# Reshaping a minibinder on the helical face of an M1 aminopeptidase

The surface covered by this 70-residue minibinder was mostly helical, a stretch of small alanines and large aromatic rings bordered by charged side chains. It belongs to an M1 family aminopeptidase from Micrococcales. All structures and binding outcomes here were computed, not measured.

Target sequence, possibly a single domain: MSPQRWADIWLNEGWATYAAHLWREHRGTTTAQAEFDAVMAVPADDEFWDVVVADPGAEHLFADAVYDRGAATLHALRTKIGDEAFFALAKQWVARHDDGTASTADFEALAEEVAGQDLGHFFDVWVRTPGKPTDW

Starting binder: MSKKLIKKAKKKLKIFLSNPEIREIFSPDVIEMFEELMKKKKLDPFEEFLFLLMYNAFFRKYFRKYKKKF

Computed backbone of the complex, before any changes:
Amino acid sequence: MSPQRWADIWLNEGWATYAAHLWREHRGTTTAQAEFDAVMAVPADDEFWDVVVADPGAEHLFADAVYDRGAATLHALRTKIGDEAFFALAKQWVARHDDGTASTADFEALAEEVAGQDLGHFFDVWVRTPGKPTDW
Amino acid sequence: MSKKLIKKAKKKLKIFLSNPEIREIFSPDVIEMFEELMKKKKLDPFEEFLFLLMYNAFFRKYFRKYKKKF
Repeated sequence: MSPQRWADIWLNEGWATYAAHLWREHRGTTTAQAEFDAVMAVPADDEFWDVVVADPGAEHLFADAVYDRGAATLHALRTKIGDEAFFALAKQWVARHDDGTASTADFEALAEEVAGQDLGHFFDVWVRTPGKPTDW
Repeated sequence: MSKKLIKKAKKKLKIFLSNPEIREIFSPDVIEMFEELMKKKKLDPFEEFLFLLMYNAFFRKYFRKYKKKF
């Protein structure tokens, strides 16, 4: 009950954080890529990478790793599927007004539908597995 | 009518973000973006999209949870 409800907090925190990166890019004060690069500069042996974002545990629901890795996941997805597909996905996700139920599986399915490609490995590496992603 | 939604959302978020416990749910970057967006009288279509993206994420987990307590 509780773990499944919190397993998707990275979507909320990741999208909120990434939107802030996109806002700064829109203003011209940084780029979304620069923010992603800063996350990827964290060494692979840092505890930052220990948290499984889709299963952080109650103590880590608001950890920096959930916010920052969540945003990095969305940027990595953008680079994988391209801007056109990514922003189409984002607009469809925003337009979706479920009764507060929005799961990682729902987002993954929508992303695959919009991009027209299998993203199972991508989501496994970024959100369901600990460790610094090296190939996605 | 989406502009009316943005105005209502800004009003609710202003009250909500005045609570220190709620402010700690979001990263400082997100808080800064909200404050900058709330100061602007006019948002272009991309800025409206970003605001709704963040607001929708907020509603899915936190606003519904806290609505019963307020």

The binder's third and fourth helices lay across target Ala16, Ala19, Trp23 and Val94. Each variant was compared with the parent sequence, the best design up to that point. Residues are the binder's unless marked as the target's.

## Ile25 to Leu, Glu47 to Arg, Leu53 to Val

These substitutions diminished predicted binding. Position 25 lost its backbone hydrogen bond to target Tyr67. Arg47 hydrogen-bonded to target His26 but left Trp23, while the shorter Val53 still reached target Trp15 and Val94. No single cause stood out.

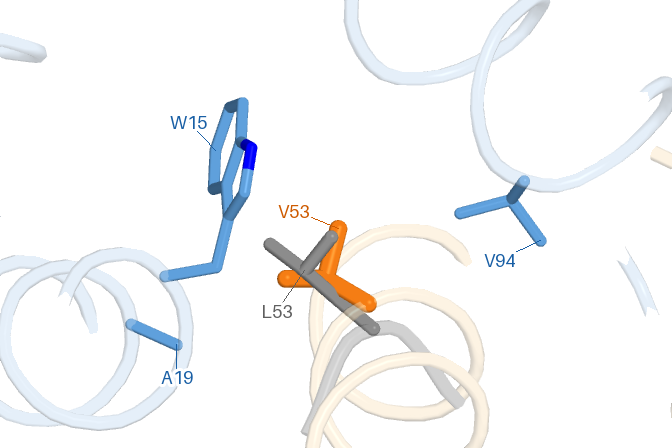
Leu53 to Val near target Trp15, Ala19 and Val94, with the old side chain gray, the new one orange and the target blue. Dashes in these pictures mark polar contacts in a single prediction; the description keeps to bonds found in a majority of the models.

## Phe26 to Trp, Leu52 to Tyr

With this pair, the modelled complex seemed just as tightly bound. Loop residue 26 left target Ala16, while Tyr52 reached target Val94 and hydrogen-bonded to Asp98, perhaps an even trade.

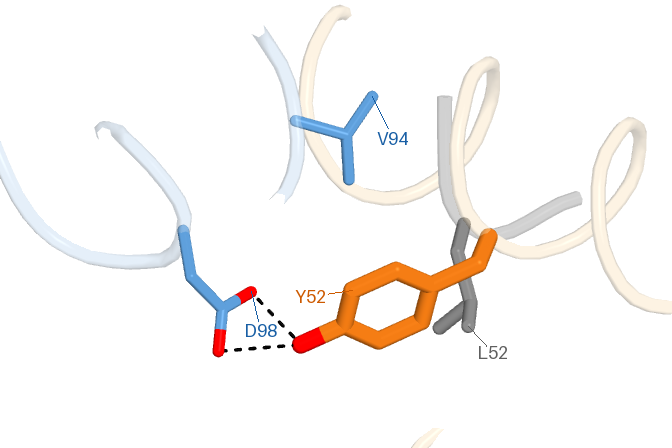
Leu52 to Tyr beside target Val94 and Asp98.

## Phe26 to Leu, Ala57 to Ser

Computationally, this variant bound comparably to the parent sequence. Position 26 again left target Ala16, and Ser57 exchanged a backbone hydrogen bond with target Asn12 for contact with Trp15. Neither original contact looked essential.

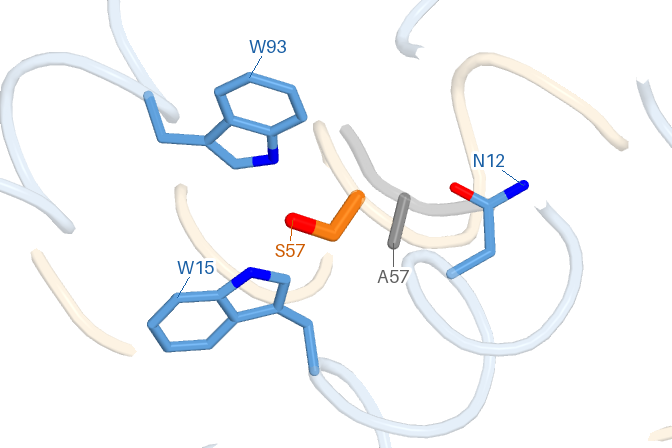
Ala57 to Ser near target Asn12, Trp15 and Trp93.

## Glu24 to Asp, Arg60 to Pro

Predicted binding was unaffected. Glu24 had only grazed target Tyr67, and Arg60 target His97 and Gly100. Their replacements made no lasting contact, but there was little to lose.

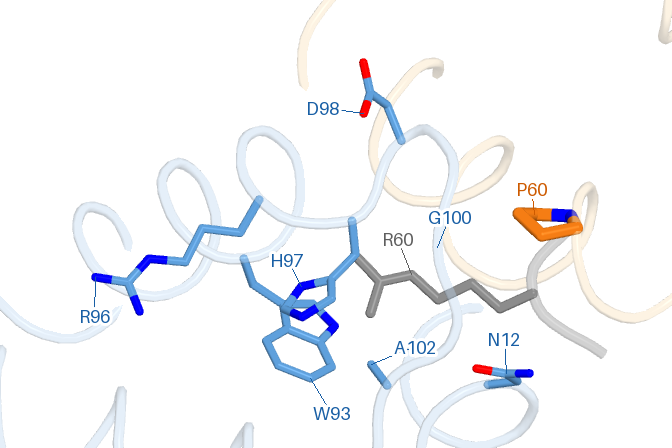
Arg60 to Pro near target Asn12, His97 and Gly100.

## Asp44 to Trp, Arg60 to Lys, Lys61 to Tyr

The modelled complex seemed as tight as before. Loop residue 44 lost its hydrogen bond to target His26, and Lys60 merely brushed target Asp98. Tyr61 settled against target Ile9 and Asn12, possibly compensating.

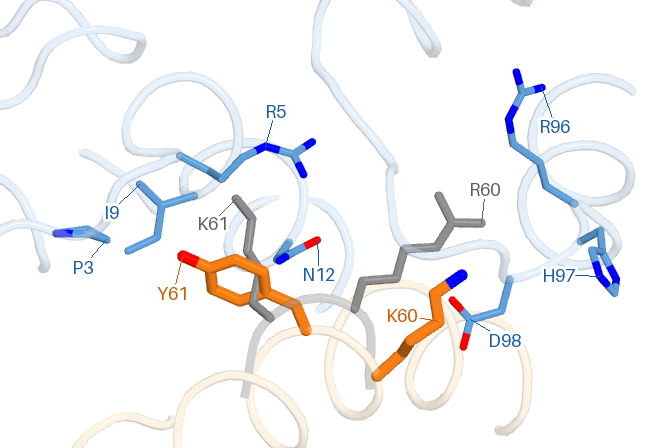
Lys61 to Tyr and Arg60 to Lys near target Ile9, Asn12 and Asp98.

## Ile25 to Val, Met54 to Lys, Arg60 to Glu

This variant compared unfavorably with the parent sequence in the prediction. The binder shifted, Val25 lost target Tyr67, and Glu60 met target Asn12. Lys54 hydrogen-bonded to the backbone of target Ala16, but placing a charge against nonpolar Ala19 may have been costly.

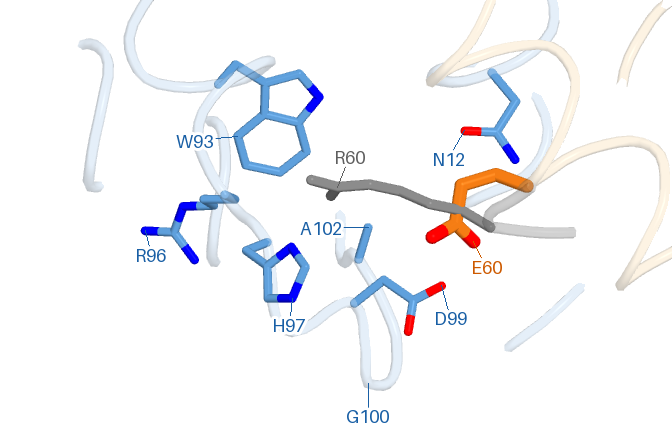
Arg60 to Glu near target Asn12, His97 and Gly100.

## Leu37 to Trp, Asp44 to Thr

These substitutions left predicted binding unchanged. Trp37 rested on target Trp23 as leucine had, suggesting room for a larger hydrophobic group. The hydrogen bond from position 44 to target His26 again seemed dispensable.

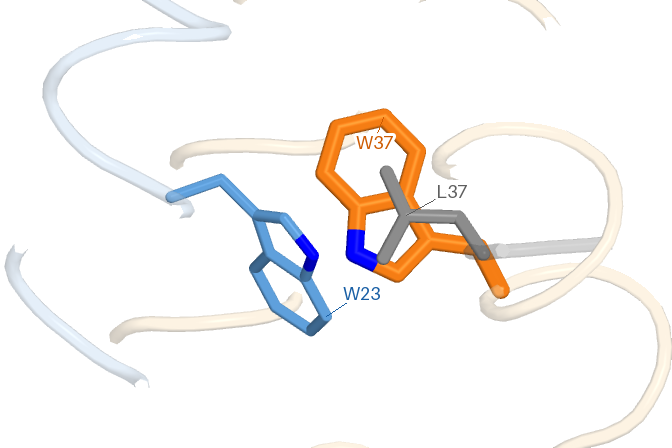
Leu37 to Trp beside target Trp23.

## Glu36 to Ser, Phe49 to Val, Leu50 to Phe

The modelled complex seemed more loosely bound, and the binder could not be placed reliably, so its new contacts were unknown. Previously, Glu36 had engaged target Trp23 and Arg27, Phe49 had covered target Ala90 and Lys91, and Leu50 had nestled among target Ala19, Leu22 and Trp23.

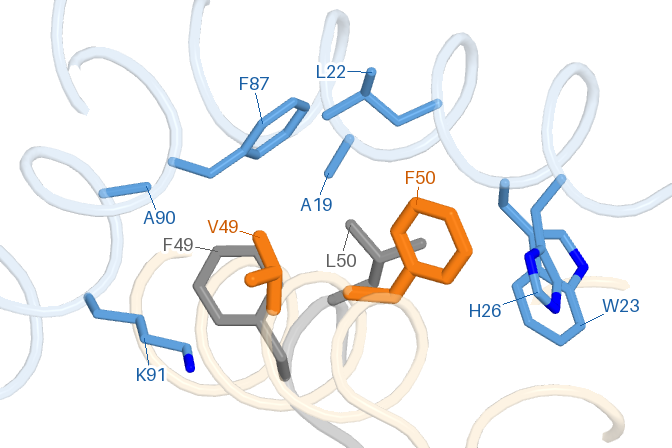
Leu50 to Phe and Phe49 to Val near target Leu22, Trp23, Ala90 and Lys91.

## Ile25 to Leu, Arg60 to Ile

Computed binding matched the parent sequence. Leu25 only skimmed target Tyr67, and Ile60 had no lasting partner. Leucine at 25 was therefore tolerable, pointing toward positions 47 or 53 in the first variant.

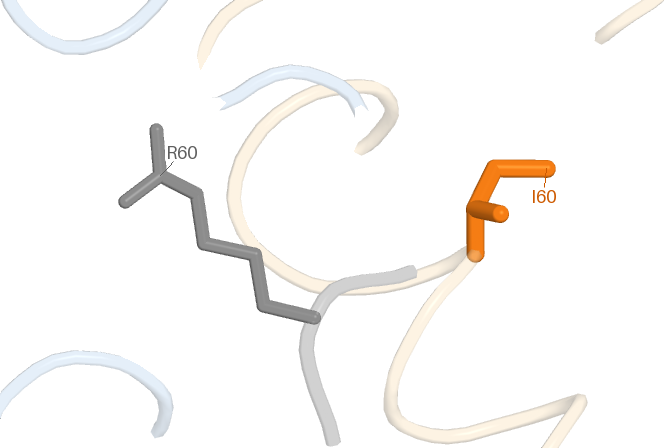
Arg60 to Ile, with the old binder laid onto the new pose and no target residue close enough to draw.

## Val30 to Arg, Lys65 to Glu

Predicted binding held steady. In the third helix, position 30 swapped nonpolar contact with target Ala16 for a salt bridge to Glu13, apparently a fair exchange. Position 65 stayed off the interface.

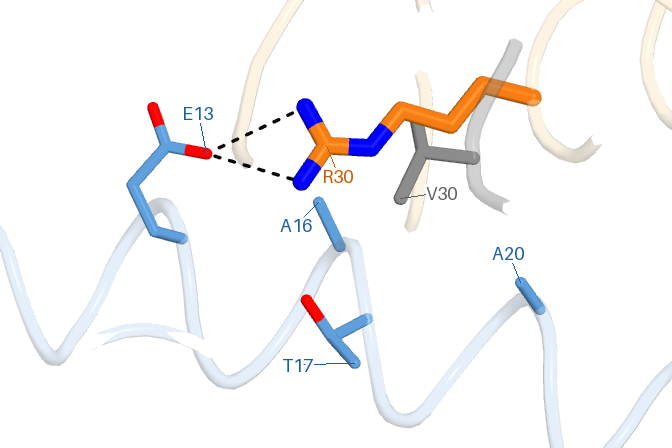
Val30 to Arg near target Glu13 and Ala16.

## Ser27 to Asp, Asn56 to Tyr

The modelled complex seemed no tighter or looser. Loop residue 27 let go of target Tyr67, while position 56, formerly just brushing target Val94, laid its new ring against target His97.

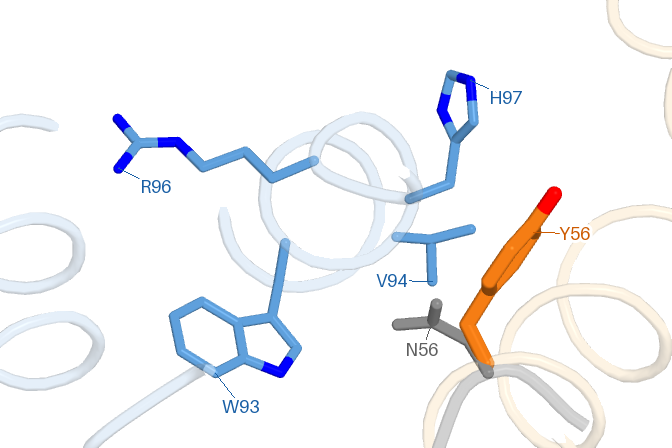
Asn56 to Tyr near target Val94 and His97.

## Val30 to Tyr, Tyr62 to Ile

Computationally, this variant was on a par with the parent sequence. The binder shifted, but Tyr30 covered target Ala16 as valine had. Neither side chain at 62 engaged the target.

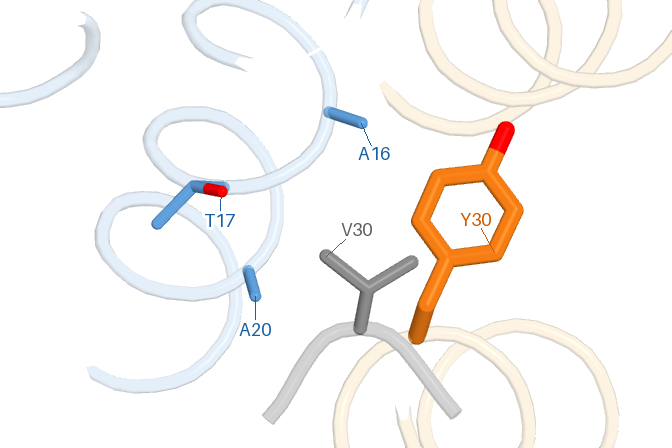
Val30 to Tyr near target Ala16, Thr17 and Ala20.

## Phe49 to Leu, Phe59 to Arg

This pair enhanced predicted binding and was carried forward as the new parent sequence. Leu49 kept target Ala90 and Lys91 and added Val94, which Leu52 now also touched. Arg59 hydrogen-bonded to the backbone of target His97, where phenylalanine had found no partner. Closer nonpolar fit, the new polar link or both could have helped.

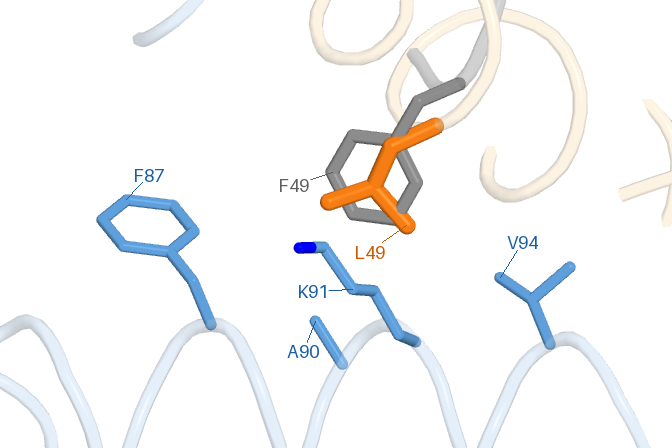
Phe49 to Leu among target Phe87, Ala90, Lys91 and Val94.

## Glu36 to Ile, Glu47 to Arg, Arg64 to Gly

The modelled complex seemed looser, and the binder shifted. Ile36 could not replace glutamate's hydrogen bond to target Trp23. Arg47 held target His26 but again left Trp23, and Gly64 lost target Met1 and Ile9. Uncovering the tryptophan plausibly contributed.

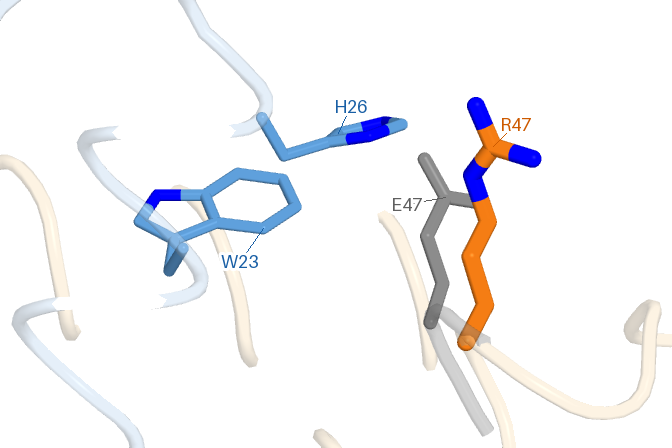
Glu47 to Arg beside target Trp23 and His26.

## Leu37 to Lys, Leu50 to Arg, Arg64 to Met

Computationally, this variant bound far less favorably than the parent sequence. Lys37 scarcely reached target Trp23, and Arg50 kept that contact but lost target Leu22. The binder shifted, with Met64 lying against target Trp6, Asp8, Ile9 and Asn12. Burying charges in place of leucines probably outweighed those added contacts.

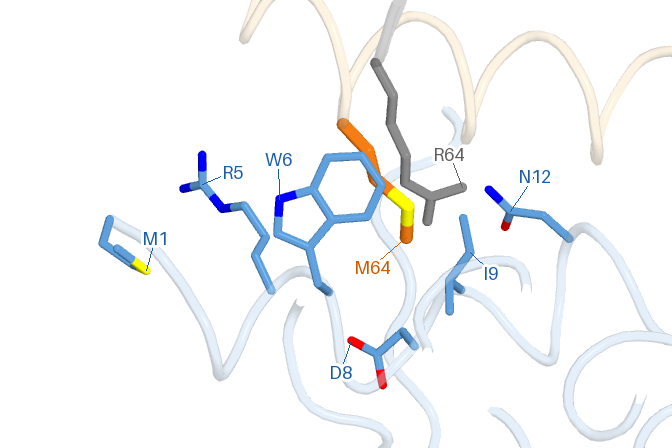
Arg64 to Met near target Trp6, Asp8, Ile9 and Asn12.

## Leu5 to Tyr, Ser27 to Lys, Val30 to Trp

Predicted binding was greatly enhanced, and this variant became the parent sequence. Tyr5, in the first helix, lacked a lasting contact. Lys27 restored contact with target Tyr67, Trp30 covered target Ala16, and Met54 now reached target Ala20. Small alanines may leave room for a broad indole ring, though the substitutions were not tested separately.

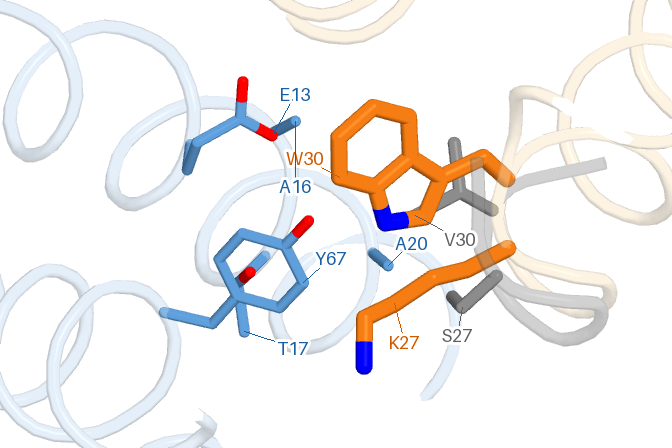
Val30 to Trp and Ser27 to Lys near target Ala16, Ala20 and Tyr67.

## Met54 to Ile, Asn56 to Gln, Lys65 to Glu

The modelled complex seemed less tightly bound. Ile54 kept target Ala16 but traded Ala20 for Ala19. Gln56 gained a hydrogen bond to the backbone of target Val94, and position 65 remained unengaged. Branched isoleucine may fit this spot less well than flexible methionine.

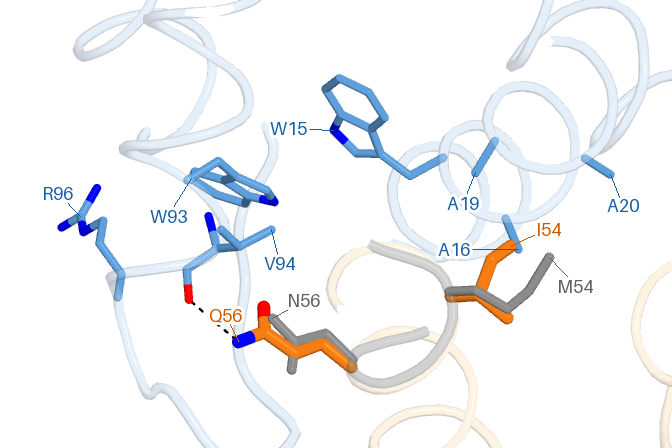
Asn56 to Gln and Met54 to Ile near target Ala16, Ala19, Ala20 and Val94.

## Glu21 to Lys, Met54 to Ile, Asn56 to Gln

Computed binding again fell short of the parent sequence. Position 21 touched nothing steadily, while Ile54 and Gln56 repeated their previous contacts. That shared pair was the likely cause, although its members could not be separated.

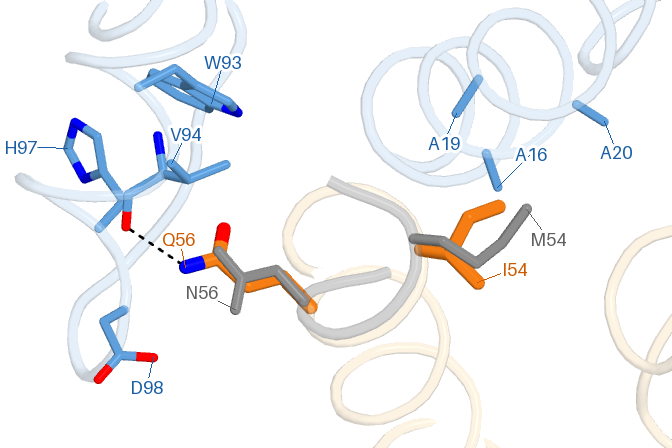
Asn56 to Gln and Met54 to Ile beside target Ala16, Ala19 and Val94.

## Trp30 to Val, Tyr62 to Ala

These substitutions sharply diminished predicted binding. Val30 only grazed target Ala16 and Ala20, and Met54 slipped off Ala20. Position 62 was off the interface and had tolerated isoleucine, so losing the tryptophan was the likelier explanation, though Ala62 could have affected the binder's fold.

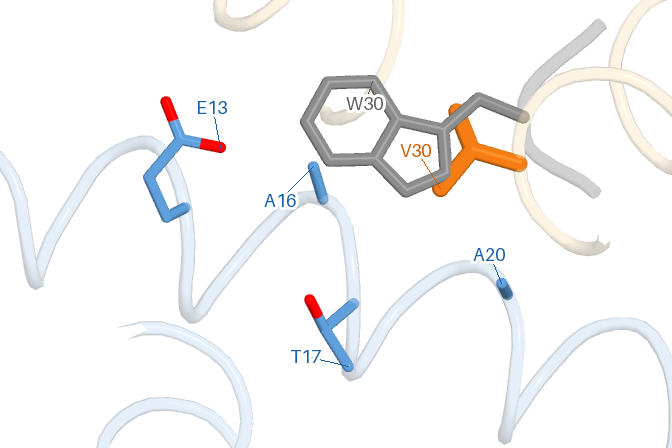
Trp30 to Val near target Ala16 and Ala20.

## The best design

The best design carried Leu5 to Tyr, Ser27 to Lys, Val30 to Trp, Phe49 to Leu and Phe59 to Arg. It was predicted to bind far better than the starting binder, with a confidently modelled interface.

Final binder: MSKKYIKKAKKKLKIFLSNPEIREIFKPDWIEMFEELMKKKKLDPFEELLFLLMYNAFRRKYFRKYKKKF

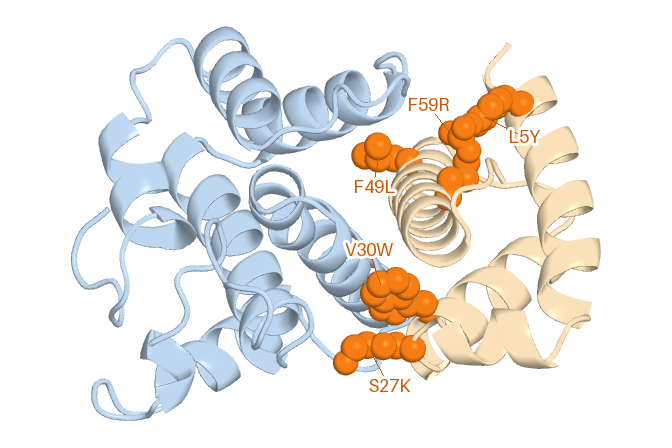
The final complex, with the target pale blue, the binder pale orange and the substituted side chains as orange spheres.

## What this target wants

The predictions favored a broad nonpolar core. Tryptophan at 30 and methionine at 54 covered the patch around target Ala16. Met33, Leu37 and Leu50 surrounded target Trp23, while leucines at 49, 52 and 53 gathered around target Val94.

At the rim, the favored design used long polar side chains: Glu36 against target Trp23 and Arg27, Glu47 against target Trp23 and His26, Lys27 against target Tyr67, and Arg59 in a salt bridge with target Asp98. Positions 26, 44 and 60 were forgiving.

Judging from substitutions made in combination, the predictions argued against positive charges at 37, 47, 50 and 54, removing Glu36, pairing Ile54 with Gln56, and shrinking Trp30. A new hydrogen bond was a poor guide on its own, and keeping the target's alanines and Trp23 well covered seemed to matter more.